# Side-chain preferences at the interface of a minibinder and an SMI1/KNR4 family protein

The target is an SMI1/KNR4 family protein from Campylobacterales, or possibly one domain of it: MRFMFVEHCEIKDILDLKLKQEVIDFLIKNNAGTPKNRELHINGRIYVFNNVLNFNPNSKYENVRDYIKNLKDILDNEIPFGRDGFGNIYLVDLDSCLVRFYEHESGNKIELLPFNSFVKLFRMDDDI

The starting design is a 94-residue minibinder: MKKIKFADDDAEFLPMFYIELPGGYVAEISFELKEEDGKEYIEANASLEKKSGILGEKDFIVEIDEDLSEEEILEKVEKKAKKVSEKLLKEVLQ

This is the structural model for those sequences.
Amino acid sequence: MRFMFVEHCEIKDILDLKLKQEVIDFLIKNNAGTPKNRELHINGRIYVFNNVLNFNPNSKYENVRDYIKNLKDILDNEIPFGRDGFGNIYLVDLDSCLVRFYEHESGNKIELLPFNSFVKLFRMDDDI
Amino acid sequence: MKKIKFADDDAEFLPMFYIELPGGYVAEISFELKEEDGKEYIEANASLEKKSGILGEKDFIVEIDEDLSEEEILEKVEKKAKKVSEKLLKEVLQ
Repeated sequence: MRFMFVEHCEIKDILDLKLKQEVIDFLIKNNAGTPKNRELHINGRIYVFNNVLNFNPNSKYENVRDYIKNLKDILDNEIPFGRDGFGNIYLVDLDSCLVRFYEHESGNKIELLPFNSFVKLFRMDDDI
Repeated sequence: MKKIKFADDDAEFLPMFYIELPGGYVAEISFELKEEDGKEYIEANASLEKKSGILGEKDFIVEIDEDLSEEEILEKVEKKAKKVSEKLLKEVLQ
């Protein structure tokens, strides 16, 4: 059995922000990766999670810095970290670690889950 | 340039790599090394995208000969992914 290493994210280049450790740990582990379980069931709705954005500073594809720039009028103490592949964006609040879903067409933000609960949705099996 | 690694069977996330296509299209490739009955193979997905979203996708298999190194396996995956992605683009554009 081999360990997966998603495209390496250098910690000193993670936006120079005071991210909570649980967010940092997730991003280092899963940078630019796509979950095996893409369909997240939250509050009776299915949300598609296509991939984690790329936090490496020189990434050509899905560079988080481009997303931050393009979303600057939308972000409020938040960073983007994932996308659904249909123009919608997953955000995490820098202080509360609440995960929000930004709907591009409506301009709405939907509060989903605390980050530590949100990432548990990617588990493949009942891990009891 | 890119460092692509195999994922464990119990990994929650798979790596992705990208193939640039004519017309500003990009294929996003994810893959997983599998083993059944002592034989290894790759399960992979190509997801065709242009800036605004995913336009189509296709699953494919890459067979692995017993003598291939990890680097040789990854080269074989990339080669087949390119063929699959080019075919997918033609299907989407038609």

The site consists largely of target loops and strands. A binder loop runs along target Thr34 to Lys36 and places Phe13 between target Phe26, Pro35, Val52 and Phe122. The binder's sheet faces a more polar surface around target Tyr61, Glu62 and Arg83, and its fourth strand meets target Gly85.

Binding was never measured, and all structures and effects described here are computational predictions. Each variant is made from, and compared with, the working design, meaning the best design so far. Target residues are labelled as such; all others belong to the binder.

## The binding loop and the fourth strand

The double substitution F13L and L14M is predicted to be severely damaging. Leu13 retains most of the ring's neighbours but no longer reaches target Val52, while Met14 keeps the backbone hydrogen bond to target Thr34. The binder shifts, and Asp9, Ala11 and Glu12 lose their hydrogen bonds to target Lys36. An underfilled pocket may unsettle the whole loop.

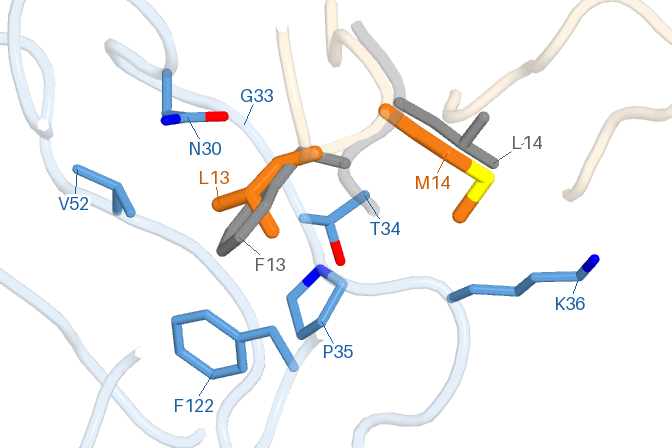
F13L and L14M near target Thr34, Lys36, Val52 and Phe122, with old side chains in gray, new ones in orange and target residues in blue. These views use one predicted model apiece and draw its polar contacts as dashes; only those that persist from model to model count as bonds in the text.

With I4P and G53R, predicted affinity rises, and both enter the working design. Position 4 makes no lasting contact before or after. In the fourth strand, Gly53 only grazes target Gly85, whereas arginine lies against target Phe86 and Gly87. This added surface is the likelier source of the gain.

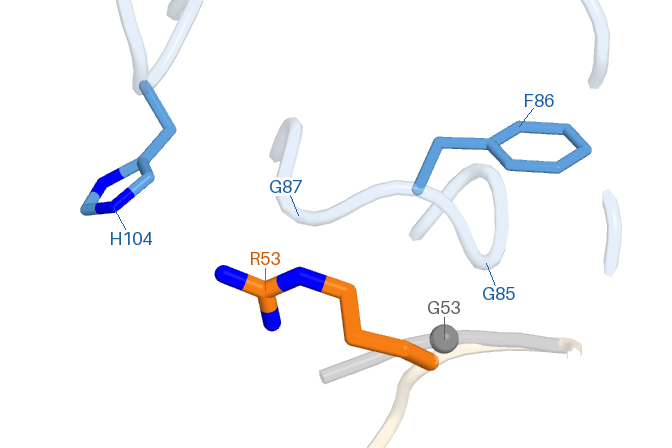
G53R beside target Gly85, Phe86, Gly87 and His104.

A variant combining E12F, Y18S and R53G underperforms badly in silico. It removes the contacts of the Tyr18 side chain with target Tyr61 and Glu62, takes away the new arginine, and replaces a glutamate lying against target Phe122 and Arg123. The binder cannot be placed reliably, so its new contacts are unknown.

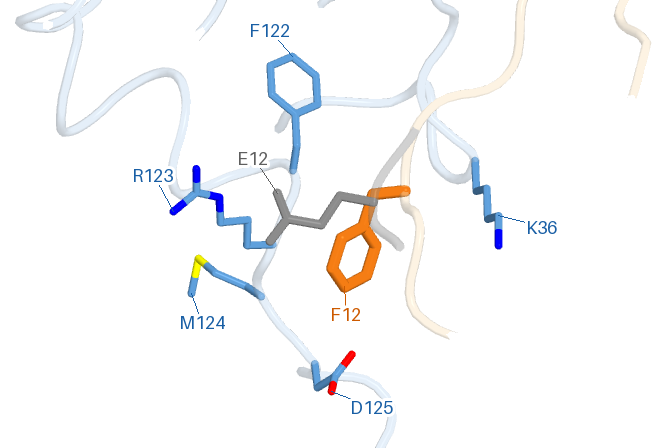
E12F with target Lys36, Phe122 and Arg123.

## The sheet and its neighbouring loop

Together, E12D, Y18M and E28D are expected to hurt. Asp12 preserves the loop's contacts. Met18 stays against target Tyr61 but lacks the hydrogen bond to target Glu62, and Asp28 keeps the salt bridge to target Arg83 while losing target Asn50. Val26 also parts from target Tyr61, suggesting a looser fit across the sheet.

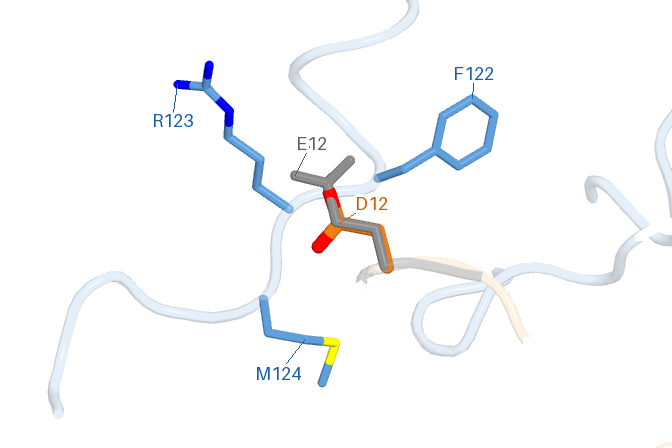
E12D near target Phe122, Arg123 and Met124.

Predicted affinity decreases with F17L and E49G. Phe17, in the first strand, only brushes target Met4, and leucine makes no lasting contact. Glycine at position 49, in the third strand, removes a salt bridge to target Arg83 and may also make the strand less stable.

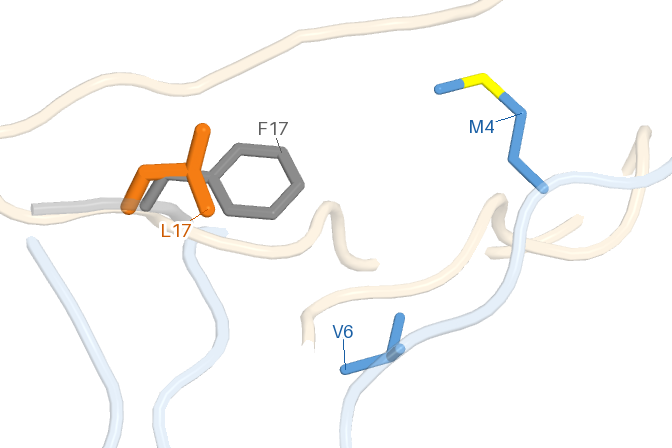
F17L beside target Met4 and Val6.

Introducing P15A, M16W and L74M is predicted to be highly damaging. In the working design, Pro15 touches target Phe5, Met16 rests against target Thr34 and Asn51, and Leu74 in the helix has no regular partner. The variant yields no dependable complex. Tryptophan may be too broad for position 16, but its effect is not isolated.

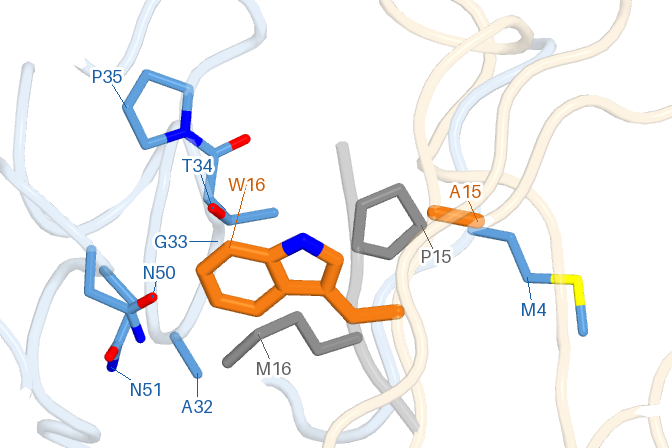
M16W and P15A, laid onto the earlier design's pose, near target Met4, Thr34 and Asn51.

For Y18R with R53S, predicted affinity falls sharply. Arg18 gains a salt bridge to target Glu62 but also approaches the positive charge of target Arg83. Ser53 gives up the contacts with target Phe86 and Gly87. The new ion pair apparently cannot offset the accompanying costs.

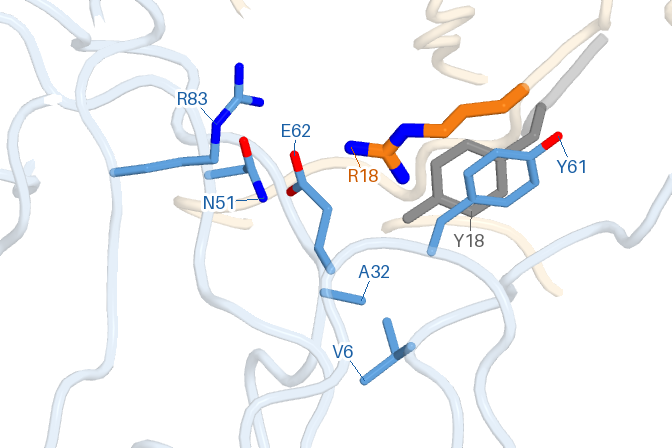
Y18R among target Tyr61, Glu62 and Arg83.

The combination of F13M, M16Q and I54Q is expected to hurt considerably. Met13 touches the same residues as phenylalanine, and Gln16 adds hydrogen bonds to the backbone of target Val6 and Ala32. However, Gln54 retains only its backbone bond to target Gly85, and the loop again loses hydrogen bonds to target Lys36. A flexible chain may support the loop less well than a ring, even with the same neighbours.

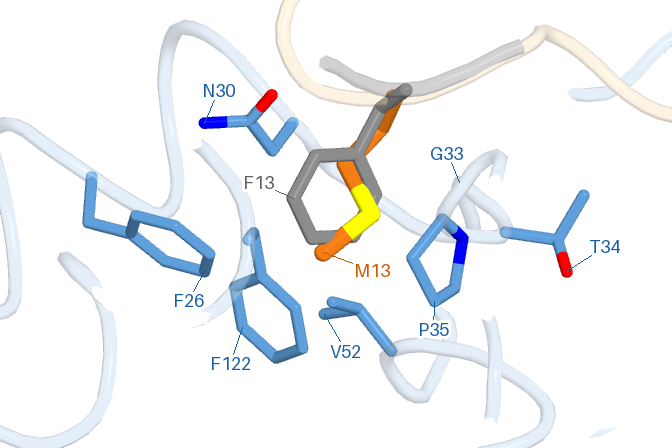
F13M among target Phe26, Pro35, Val52 and Phe122.

The variant carrying E28M and I29V outperforms the working design in silico and replaces it. In the second strand, Glu28 bonds to target Asn50 and Arg83 but sits close to the like charge of target Glu62. Methionine surrenders those bonds and lies against that glutamate, to which Tyr18 no longer hydrogen bonds. Elsewhere, Ser52 gains a hydrogen bond to target Tyr67, and Arg53 to target His104. Since position 29 makes no lasting contact, relief of repulsion is a plausible explanation, consistent with the earlier Asp28 variant, which kept the charge.

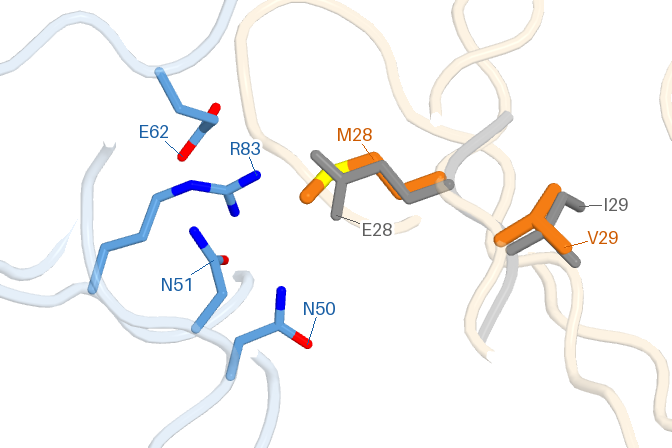
E28M and I29V with target Asn50, Glu62 and Arg83.

## The flanks of the interface

Predicted affinity falls steeply with M16I, I54H and V77W. The binder adopts a different pose, with Ile16 against target Phe5 instead of target Thr34, and His54 against target Phe86 and Gly87, without the backbone bond to target Gly85. Trp77, in the helix, stays clear of the target. Which substitution drives the move is unresolved.

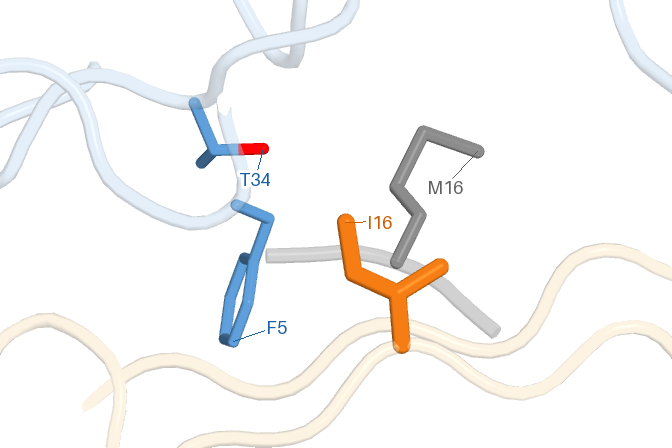
M16I near target Phe5 and Thr34, with the old binder laid onto the new pose.

The loop substitutions K3R and A11L are predicted to be very damaging. Neither residue at position 3 engages the target consistently. Leu11 merely skims target Lys29, and the backbone hydrogen bonds from positions 9 and 11 to target Lys36 disappear. The loop may need a small residue here to hold its shape.

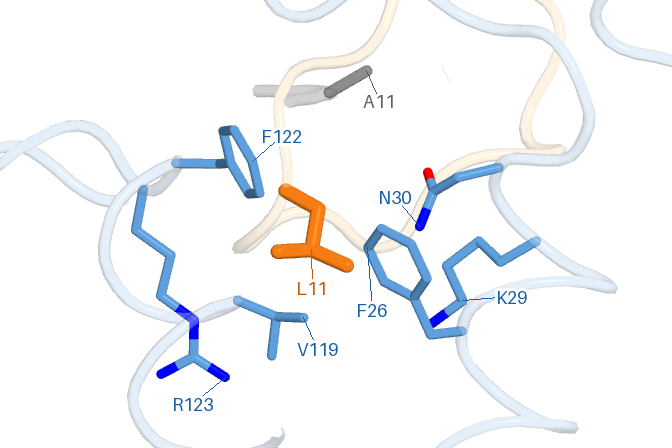
A11L near target Phe26, Lys29 and Phe122, with the old binder laid onto the new pose.

Pairing L14F with E49Q gives a variant that greatly underperforms in silico. Phe14 keeps the backbone bond to target Thr34 and still touches target Lys36, but Glu32 loses its salt bridge to that lysine, as does Glu57 to target Arg38. Gln49 offers target Arg83 a neutral hydrogen bond in place of an ion pair. Weaker charge pairing could account for the loss.

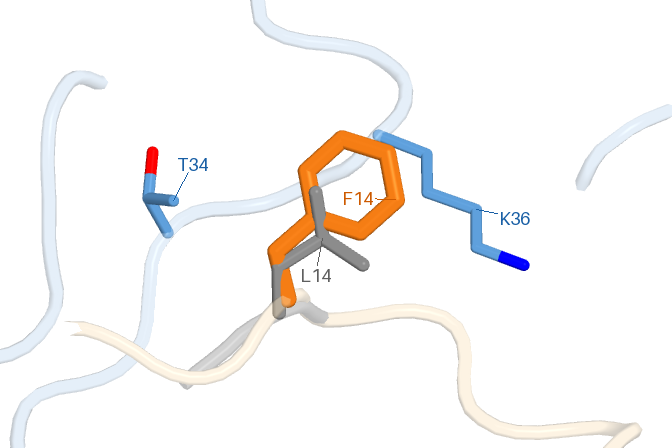
L14F beside target Thr34 and Lys36.

When K3V, E12F and M16H are combined, predicted affinity decreases markedly. Val3 has no lasting partner, Phe12 keeps the glutamate's contacts, and His16 leaves target Thr34 for target Val6 and Ala32. The pose shifts, separating Asp9 from target Lys36 and Ser52 from target Tyr67 and Arg83, so the local gains seem to come at the expense of both flanks.

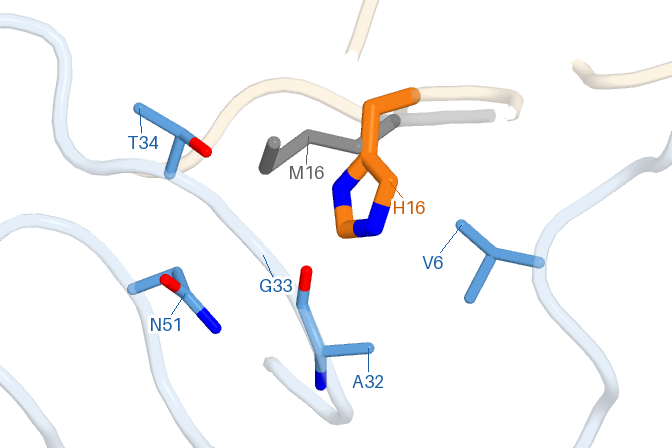
M16H among target Val6, Ala32, Thr34 and Asn51.

K5R with R53E is expected to hurt. Arg5 makes only glancing contact with target Phe3. Glu53 loses the hydrogen bond to target His104 and most of the contact with target Phe86 and Gly87. As with glycine and serine, the shorter side chain appears unable to cover this target loop.

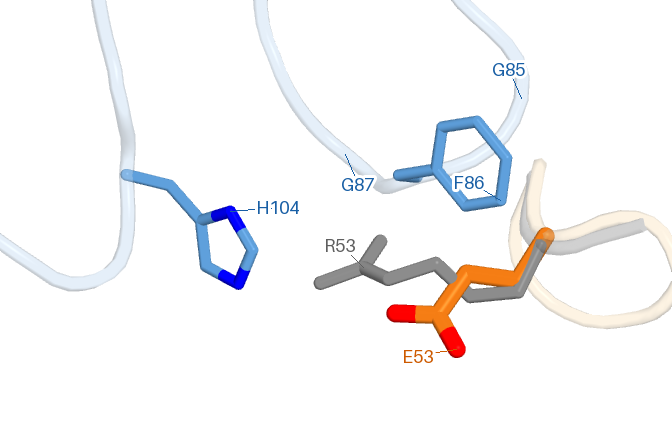
R53E beside target Phe86, Gly87 and His104.

Substituting E49Y and I54K is predicted to be strongly damaging. Tyr49 exchanges the salt bridge to target Arg83 for a hydrogen bond to target Asn50. Lys54 loses its hold on target Gly85 and brings a positive charge near target Arg38. Both changes plausibly worsen the electrostatic match.

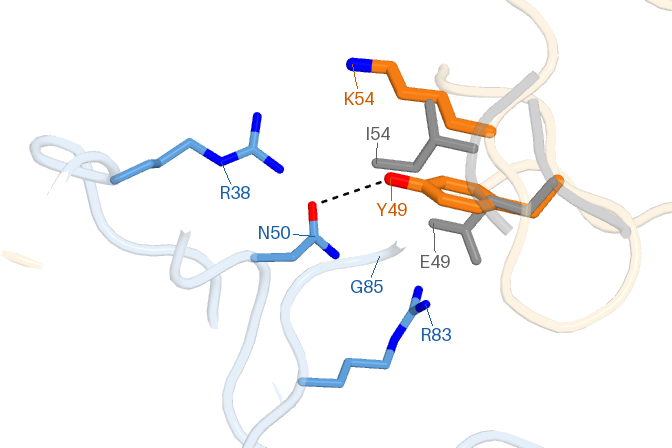
I54K and E49Y with target Arg38, Asn50, Arg83 and Gly85.

## The first strand, the helix and the loop

With M16R, S47Q and E78A, predicted affinity increases, and all three join the working design. Arg16 lies along target Thr34 and Asn51, hydrogen bonds to the backbone of target Ala32, and forms a salt bridge with target Glu62, despite the nearby target Arg83. Gln47 reaches target Asn50, whereas serine had no steady partner. In the helix, position 78 trades target Met1 for target Phe3, while Ile19 and Lys82 take up contact with that methionine. The hydrogen bonds to target Tyr67 and His104 are lost. Arginine seems to combine methionine's reach with a useful charge, although any of the three substitutions may contribute.

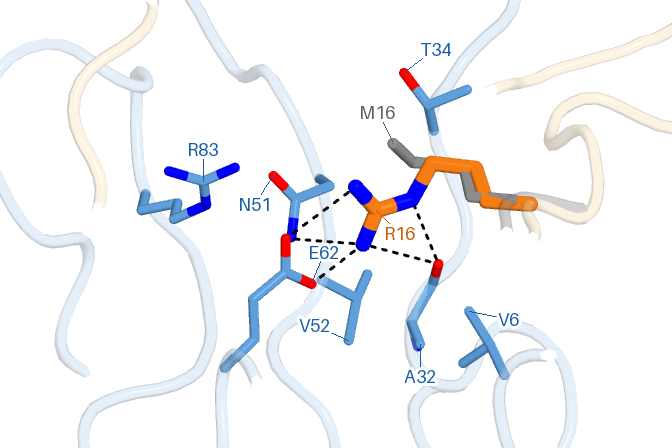
M16R among target Ala32, Thr34, Asn51, Glu62 and Arg83.

A variant with R16L and E20D underperforms in silico. Leu16 still touches target Thr34 and Asn51 but cannot make arginine's polar bonds. Asp20 keeps its bonds to target Lys60 and Tyr61 yet loses backbone pairing with target Arg2. Either loss could loosen the first strand.

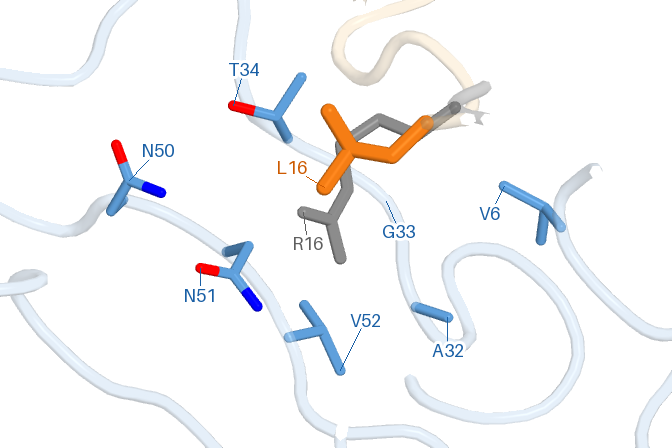
R16L near target Ala32, Thr34 and Asn51.

Combining R16S, Y18R and R53G is expected to hurt severely. Ser16 retains only the hydrogen bond to target Ala32. Arg18 loses tyrosine's backbone pairing with target Met4 and approaches target Arg83, while Gly53 leaves target Phe86 and Gly87 uncovered. The binder shifts, probably because several supports go at once.

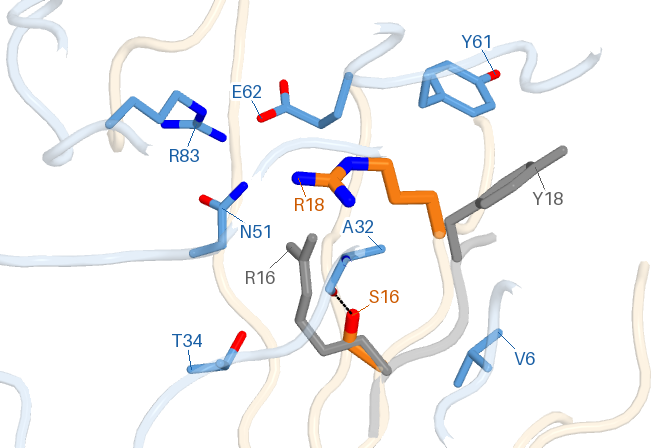
R16S and Y18R with target Ala32, Tyr61, Glu62 and Arg83.

Predicted affinity falls substantially with E12Y, F13N and A78F. Asn13 loses target Phe26, Val52 and Phe122. Tyr12 now reaches target Phe26 and Val119, but the loop's backbone hydrogen bonds to target Lys36 are gone. Position 78 moves from target Phe3 to target Phe5. A neighbouring aromatic residue apparently does not replace the ring at position 13.

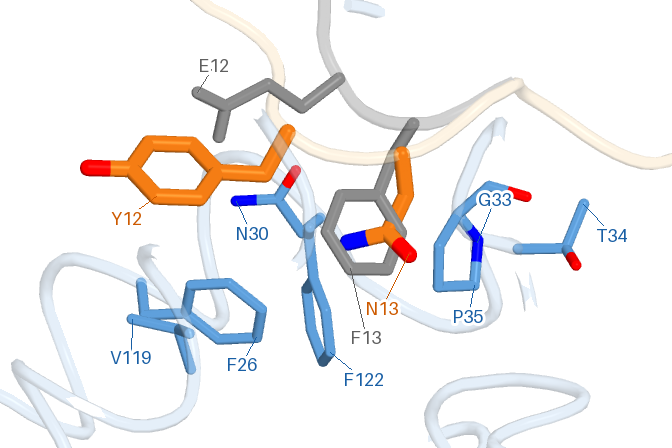
F13N and E12Y among target Phe26, Asn30, Val119 and Phe122.

## The interface as a whole

The best design carries I4P, M16R, E28M, I29V, S47Q, G53R and E78A. It far outperforms the starting design in silico, and its interface is predicted with confidence.

Its sequence is: MKKPKFADDDAEFLPRFYIELPGGYVAMVSFELKEEDGKEYIEANAQLEKKSRILGEKDFIVEIDEDLSEEEILEKVAKKAKKVSEKLLKEVLQ

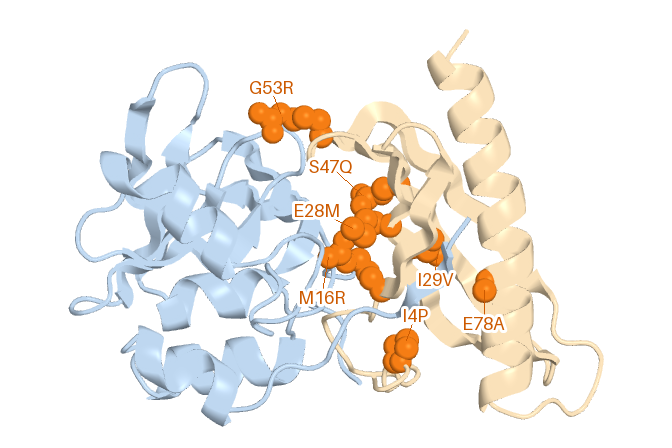
The final complex, with the target in pale blue, the binder in pale orange and side chains that differ from the start as orange spheres.

Because substitutions were always made in groups, the preferences of individual positions are inferences. In the loop, the predictions favor phenylalanine at 13 in the hydrophobic pocket, flanked by a small Ala11, Glu12 and Leu14, with the backbone bonded to target Thr34 and Lys36.

Across the sheet, they favor a long, unbranched residue at 16, preferably arginine, and a neutral methionine at 28, both near target Glu62. Tyr18 and Glu20 engage target Tyr61 and pair with the target's N-terminal strand, whose hydrophobic side chains meet Phe17, Leu74 and Ala78. Gln47 supplies a polar partner for target Asn50, and Glu49 an acidic one for target Arg83. At the far edge, the long Arg53 and hydrophobic Ile54 cover target Gly85 to Gly87.

The predictions disfavor removing the ring at 13 or 18, placing short, branched or ring-bearing residues at 16, neutralizing 49, shortening 53, and making 54 polar or positive. A new hydrogen bond or salt bridge is not expected to help if the surrounding contacts are sacrificed to make it.